# Editing a nanobody against a PaaI family thioesterase

The starting design is a 120-residue nanobody (VHH) modelled against a PaaI family thioesterase from Betaproteobacteria. All structures and binding effects here are computed predictions, and experiments might show otherwise.

Target sequence: MINTPEAFEHLLDQSPYARTIGMKIQLTDGQLEFYLPFAPHNIGNDQMPALHGGLIGGFMEMAAIMHMVCIQDDAKTPKTVDFSIDYLRPGFARDLYAACSVTKHGKQVANVQVTAWQESPDKPVAIARAHLLLD

Starting binder: QVQLQESGGGLVQPGGSLRLSCAASGSISGMNLLGWYRQDPGKGRELVALIISRSILYYAGSVKGRFTISRDNAKNTVYLEMSSLKPEDTAVYYCNARRLGNGVPGPDFWGQGTQVTVSS

Modelled complex:
């Protein structure tokens, strides 16, 4: 469908962490989708190396933050107050995708659920919840 | 439900200017993704310009520097100001509005399109 990863490059350029991990943002059927291209995509002989949990967690936290930047008016970058993550499946050395669901959007706080997957969102690698200060 | 109606298309000479308007039947203040797309007959719909949130702007490379997208929430209207028009800008232009934030595809709304023809 319509894919606009170029549209988000300016936004990503303002985050050193997002740039460092190589995070991308695209629209899939008009919904925000985040992905992390994995450079050694051609590592192909076993399930080692797996993605580290810290990278998965950092990516999912940044996805929640960037999602809120995209949907709120004139707010500064949200700050994480609380972040919890359930690792459900191994993350392999492949592209990782994430999408966000805003479960509460108040004036000063937001609750965001993040689902991360590689094959299908029905088979998540991890699910996280972020409590963000919008301030 | 939000209904979108485009206007402002027409015939213009190369180098000319047009302003497209997209009037919404309801409030667009909660819409976080507003865009203009264009389509030639028999081809796919191409993104032209996009507003993400209030201030994050994207333009396709082919129109950057010539087109300006804007929104006026008080008038529930999205604009596309087009200048230095070229024959390759000839297309039907569509307005799109979408609300993000719930993790499933939310409603998106499309206008019926307005024809822009750039011809000498």
């Amino acid at each position: 469908m319509i894919n606009t990863p170029e549209a988000f490059e300016h936004l990503l350029d303002q985050s050193p962490y997002a740039r460092t991990i190589g995070m991308k943002i695209q629209l899939t059927d008009g919904q925000l989708e985040f992905y992390l291209p994995f450079a050694p995509h051609n590592i192909g002989n076993d399930q080692m190396p797996a993605l580290h949990g810290g990278l998965i967690g950092g990516f999912m936290e940044m996805a929640a933050i960037m999602h809120m930047v995209c949907i709120q008016d004139d707010a500064k970058t949200p700050k994480t107050v609380d972040f919890s993550i359930d690792y459900l499946r191994p993350g392999f050395a492949r592209d990782l995708y994430a999408a966000c669901s805003v479960t509460k959007h108040g004036k000063q706080v937001a609750n965001v659920q993040v689902t991360a997957w590689q094959e299908s969102p029905d088979k998540p690698v991890a699910i996280a919840r972020a409590h963000l200060l919008l301030d | 439900q939000v209904q979108l109606q485009e206007s402002g298309g027409g015939l213009v000479q190369p180098g000319g200017s047009l302003r497209l308007s997209c009037a919404a039947s309801g409030s667009i203040s909660g819409m976080n993704l507003l865009g203009w797309y264009r389509q030639d007959p028999g081809k796919g719909r191409e993104l032209v310009a996009l507003i993400i949130s209030r201030s994050i702007l994207y333009y396709a490379g082919s129109v950057k520097g010539r087109f300006t997208i804007s929104r006026d929430n008080a008038k529930n209207t999205v604009y596309l100001e087009m200048s230095s028009l070229k024959p390759e800008d000839t297309a039907v232009y569509y307005c799109n509005a979408r609300r993000l934030g719930n993790g499933v595809p939310g409603p998106d709304f499309w206008g019926q399109g307005t024809q822009v023809t750039v011809s000498s």

Numbering runs sequentially along each chain, with no antibody scheme.

The binder's CDR2 lies against two target helices: Tyr58 meets Glu6 and Ala7, Ile56 meets Leu11, and Ile52 meets Phe8 and Cys70. Beside them, binder Ser53 and Arg54 engage the target loop at Gln72 and Asp73. In CDR3, Leu100 sits between target Leu32 and Ile71, while Asn102 and Pro105 reach the strand residues Ser101 and Gln31. CDR1 touches target Leu27 and Ile71, and the framework covers target Ile2 and Thr4.

Each trial edits the parent sequence, meaning the best design so far.

## Trial 1: S53H

Binder Ser53, in CDR2, hydrogen-bonds to the backbone of target Gln72. Next to the parent sequence, the S53H variant is predicted to bind worse and is dropped. It has no reliable placement on the target, perhaps because an imidazole ring cannot fit where the small serine makes its bond.

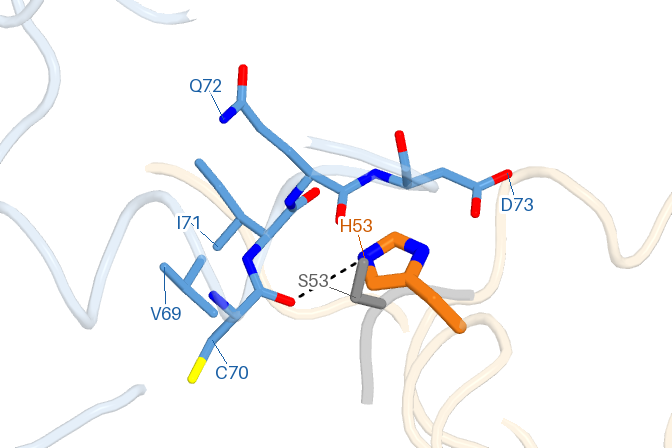
S53H near target Ile71, Gln72 and Asp73, with the old side chain gray, the new one orange and the target blue. These views use one predicted model apiece and draw its polar contacts as dashes; the text follows the consensus of the predictions, so the two can differ.

## Trial 2: Y58F and V104Q

Binder Tyr58 rests against target Glu6 and Ala7, and Val104 in CDR3 grazes target Gln31. The pair is probably indistinguishable from the parent sequence in predicted binding and is not kept. Phe58 retains both contacts, suggesting that the hydroxyl is dispensable. Gln104 gains a backbone hydrogen bond to Gln31, while binder Leu47 loses target Thr4.

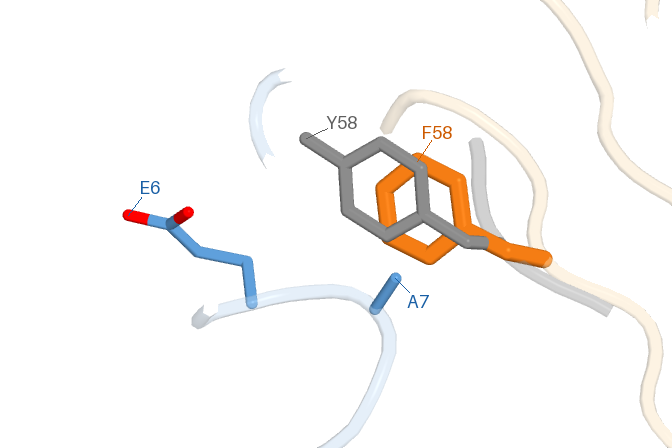
Y58F beside target Glu6 and Ala7.

## Trial 3: L100F

Binder Leu100 nestles between target Leu32 and Ile71. The computed effect of L100F is unfavorable for binding, so leucine stays. The complex no longer settles into a dependable arrangement. Phenylalanine is also hydrophobic, but its rigid ring may be too large for this space.

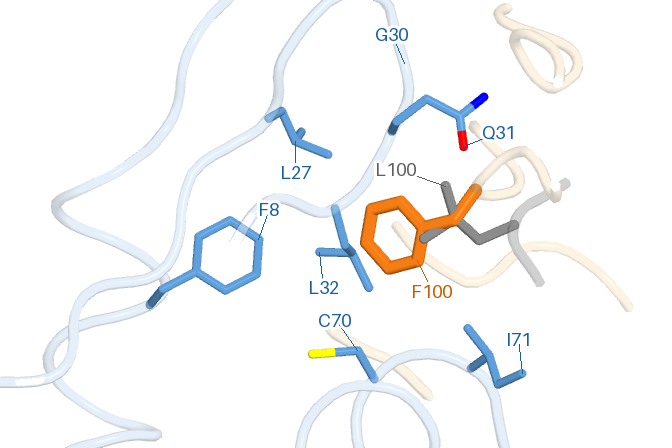
L100F among target residues including Leu27, Leu32, Cys70 and Ile71.

## Trial 4: G101R and G103R

In CDR3, Gly101 lightly touches target His67, Ile71 and Val102, and Gly103 brushes target Cys100 and Ser101. With both arginines installed, the nanobody is expected to be an inferior binder and is discarded. Its position on the target becomes uncertain. Long, charged side chains could crowd this stretch or restrict its backbone, though neither edit can be singled out.

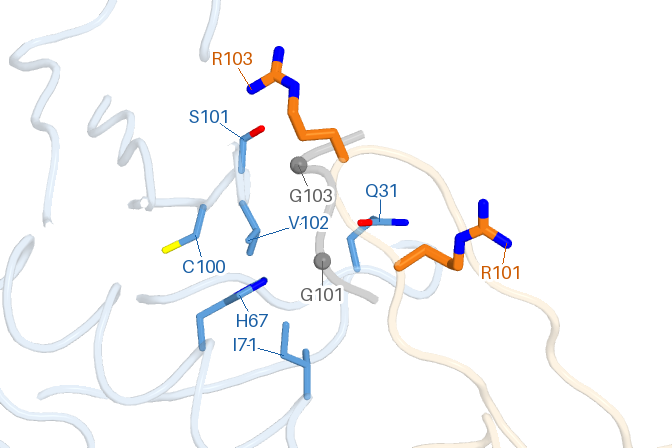
G101R and G103R near target Gln31, His67, Ile71, Cys100, Ser101 and Val102.

## Trial 5: Y58P

Binder Tyr58 lies against the target helix at Glu6 and Ala7. The Y58P variant is predicted to bind worse than the parent sequence and is set aside. No clear binding geometry emerges. Proline removes both the aromatic surface and a backbone NH, and may distort the binder's strand.

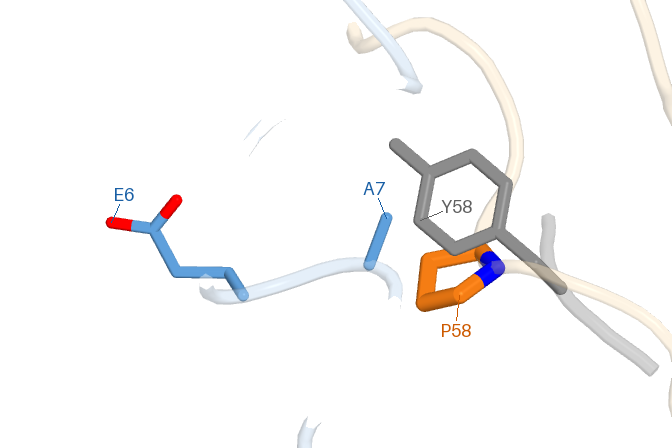
Y58P beside target Glu6 and Ala7.

## Trial 6: D108E

Binder Asp108, late in CDR3, makes no persistent contact with the target. Modelled binding with D108E is far tighter, and this variant becomes the parent sequence. Glu108 keeps the charge and adds a methylene, yet also lacks a lasting target contact, and binder Leu33 loses target Leu27. The contacts do not explain the gain.

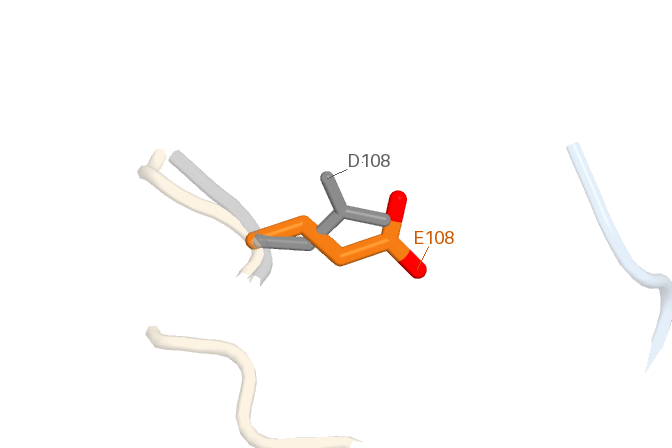
D108E, with the old binder laid onto the new pose and no target residue close enough to draw.

## Trial 7: I56V, L100Y and G106D

In the new parent sequence, Ile56 only skims target Leu11 and Val69, Leu100 contacts target Leu32 and Ile71, and Gly106 grazes target Gly30. The predicted effect of the three edits is strongly unfavorable, and none is kept. The binder cannot be placed reliably. Tyr100 is a plausible cause, given the result with phenylalanine, but the shorter Val56 or charged Asp106 may contribute.

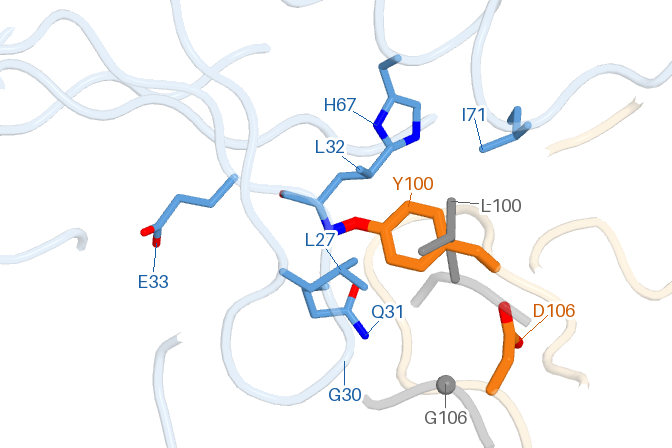
L100Y and G106D near target Leu27, Gly30, Leu32 and Ile71.

## Trial 8: G101Q

Binder Gly101 now shares a backbone-to-backbone hydrogen bond with target Gly30. With G101Q installed, the nanobody is expected to be a much poorer binder, so glycine stays. The model finds no convincing complex. A glutamine side chain may keep the two backbones from approaching.

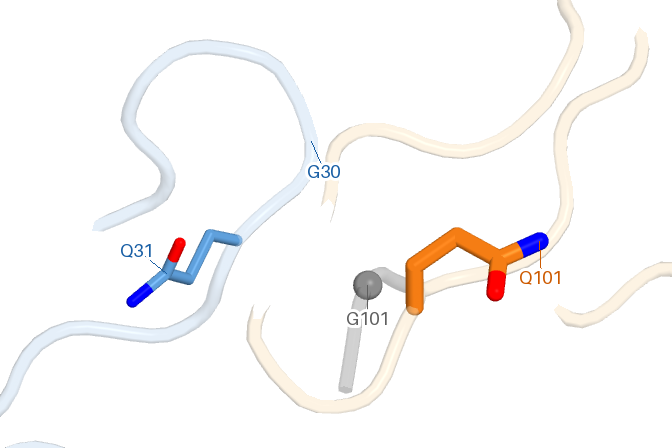
G101Q beside target Gly30 and Gln31.

## Trial 9: N32M, L57M and V104I

Binder Asn32, in CDR1, leans on target Ile71, while Leu57 and Val104 make glancing contact with target His10 and Gln31, respectively. Next to the parent sequence, this variant is predicted to bind worse and is dropped.

The binder shifts, leaving Met32 and Ile104 without lasting partners and Met57 just reaching target Ala7. Binder Leu33 regains target Leu27, and Ser53 trades its hydrogen bond to Gln72 for contact with Asp73. Framework Arg45 and Leu47 lose target Ile2 and Thr4. These losses may outweigh the gains.

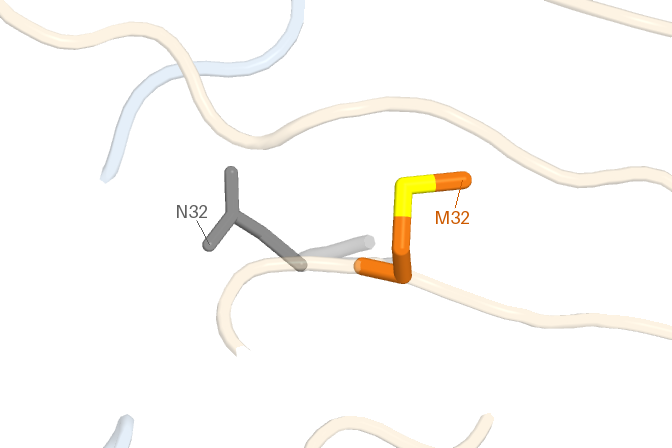
N32M, with the old binder laid onto the new pose and no target residue close enough to draw.

## Trial 10: G101S

This edit puts a small polar side chain on binder Gly101, the backbone partner of target Gly30. Predicted binding is far looser than for the parent sequence, and the edit is rejected. Again the binder has no well-defined placement. Since serine and glutamine both have this effect, the position probably needs glycine's minimal size or backbone freedom.

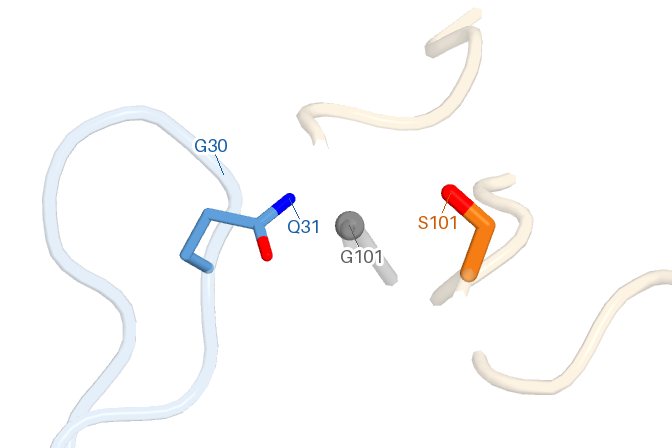
G101S beside target Gly30 and Gln31.

## Trial 11: Y58E and G106Q

Binder Tyr58 contacts target Glu6 and Ala7, and Gly106 brushes target Gly30. The computed effect of the pair is unfavorable, leaving the parent sequence unchanged.

Glu58 meets target Ala7, Phe8 and His10 and hydrogen-bonds to the backbone of Glu9, His10 and Leu11. Gln106 grazes Gln31. Binder Leu33 and Leu47 pick up target Leu27 and Ala7. However, Gly101 swaps its bond with Gly30 for one to Gln31, and Pro105 loses target Asp29. The altered CDR3 contacts, or the cost of stripping water from a carboxylate, may offset the new bonds.

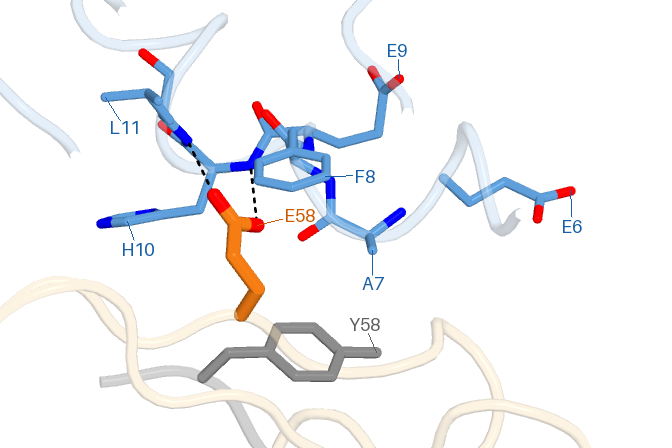
Y58E beside target residues Glu6 through Leu11.

## Trial 12: R54Q and R99K

Binder Arg54 lies against target Asp73, though the starting salt bridge is absent in this parent sequence. Arg99 in CDR3 skims target Gly30. With both edits installed, the nanobody is predicted to be a superior binder and becomes the parent sequence. Gln54 and Lys99 keep the same partners, so the contacts leave the gain unexplained. A positive charge facing Asp73 appears unnecessary.

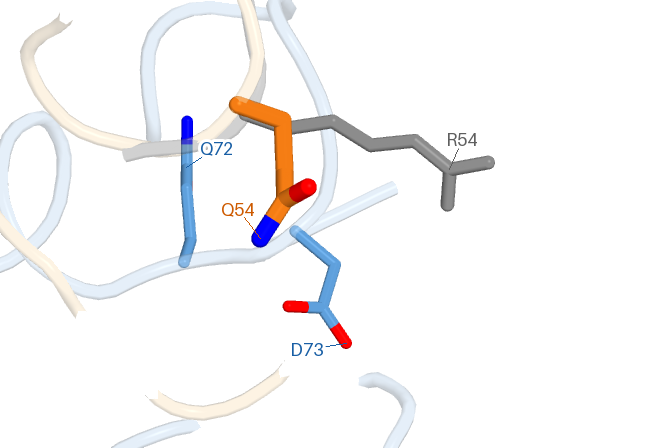
R54Q beside target Gln72 and Asp73.

## Trial 13: N32I, Q54H and L100I

Binder Asn32 touches target Ile71, Gln54 touches Asp73, and Leu100 touches Leu32 and Ile71. This variant is predicted to bind far worse than the parent sequence and is discarded.

Yet each new residue reaches more of the target: Ile32 adds Cys70, His54 adds Asp74 and Ala75, and Ile100 adds Leu27 and Cys70. Wider contact does not account for the decline. Isoleucine's branching next to the backbone might strain either loop, but no edit is isolated.

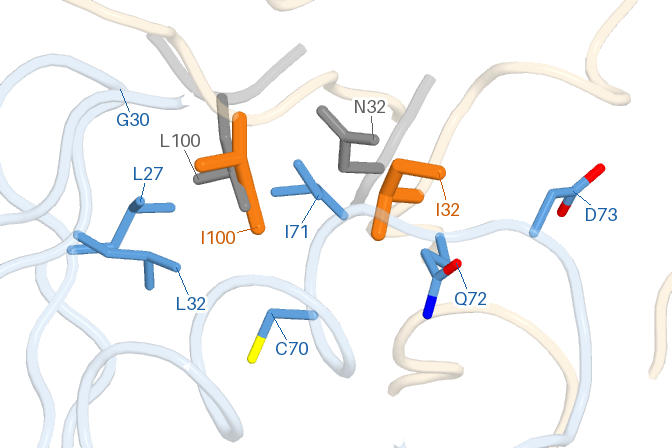
L100I and N32I near target Leu27, Leu32, Cys70 and Ile71.

## Trial 14: Y58F, R98V and V104G

Binder Tyr58 now rests on target Glu6, Ala7 and His10. In CDR3, Arg98 contacts target Leu27, and Val104 grazes Gln31. Modelled binding is tighter, and all three edits enter the parent sequence.

Phe58 keeps the helix contacts, Val98 just reaches target Gly30, and Gly104 makes a backbone hydrogen bond to Gln31. Binder Gly106 gains a backbone-to-backbone bond with target Asp29, Asn102 gains contact with Ser101, and Glu108 reaches Met1. Gly103 loses its bond to Gln31, and Pro105 loses Asp29. Smaller side chains may let CDR3 settle closer to the target backbone, although the credit belongs to the set.

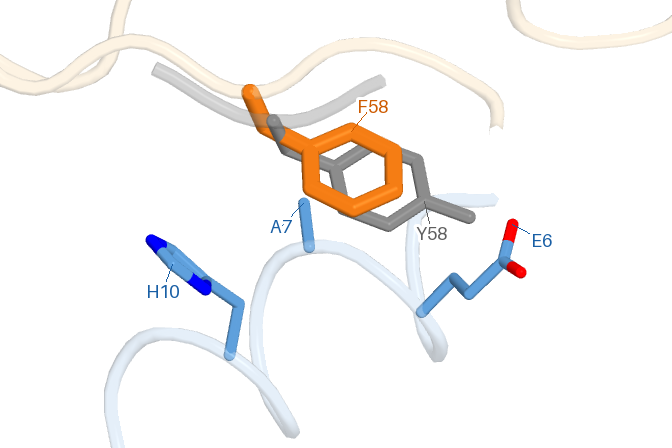
Y58F beside target Glu6, Ala7 and His10.

## Trial 15: G103L and G104L

Binder Gly103 pairs backbone to backbone with target Cys100, and Gly104 bonds to Gln31. The predicted effect of the two leucines is strongly unfavorable, and both glycines stay.

Both leucines make backbone hydrogen bonds to Gln31, Leu103 touches target Ser101, and Pro105 regains Asp29, but the Cys100 pairing disappears. That loss may matter most, since position 104 accommodates valine and glutamine in earlier designs.

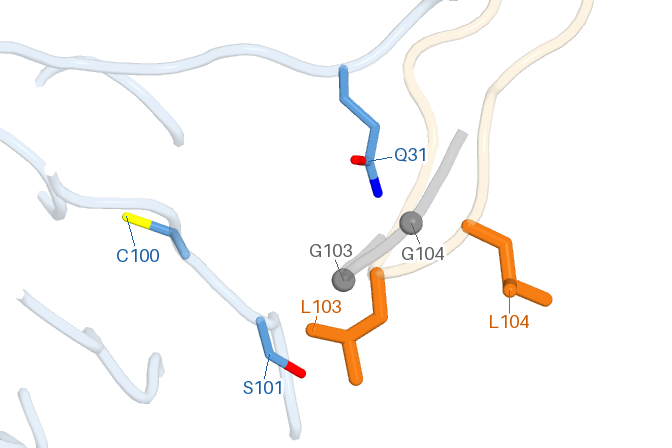
G103L and G104L near target Gln31, Cys100 and Ser101.

## The final design

The best design comes from trial 14 and carries R54Q, Y58F, R98V, R99K, V104G and D108E. It is predicted to bind far better than the start, with a confidently modelled interface.

Final binder: QVQLQESGGGLVQPGGSLRLSCAASGSISGMNLLGWYRQDPGKGRELVALIISQSILFYAGSVKGRFTISRDNAKNTVYLEMSSLKPEDTAVYYCNAVKLGNGGPGPEFWGQGTQVTVSS

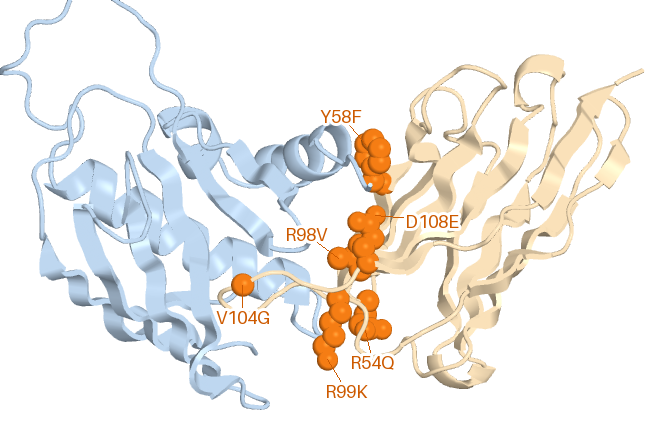
The whole final complex, with the target pale blue, the binder pale orange and side chains that differ from the start as orange spheres.

## What this target wants from a binder

The predictions favor a glycine-rich CDR3 that bonds through its backbone: binder Gly101 to target Gly30, Gly103 to Cys100, Gly104 to Gln31 and Gly106 to Asp29. Binder Asn102 adds a bond to the backbone of target Val102. The case for glycine is clearest at 101, while the evidence at 103, 104 and 106 comes from combined edits.

They also favor leucine at binder position 100, against target Leu32, Cys70 and Ile71, and an aromatic ring at 58, against Glu6, Ala7 and His10. Small, polar Ser53 suits the Gln72 backbone, and neutral Gln54 suffices at Asp73. Glutamate is preferred to aspartate at 108, for reasons that remain unclear. Binder Asn32, Leu33, Ile52 and Ile56 complete the interface, along with framework Tyr37, Leu47 and Trp110 at the target's N-terminus.

The predictions argue against side chains at binder position 101, rings at 53 or 100, and proline at 58, and less certainly against bulk at 103 or glutamate at 58. Extra contacts alone are a poor guide to predicted binding on this target.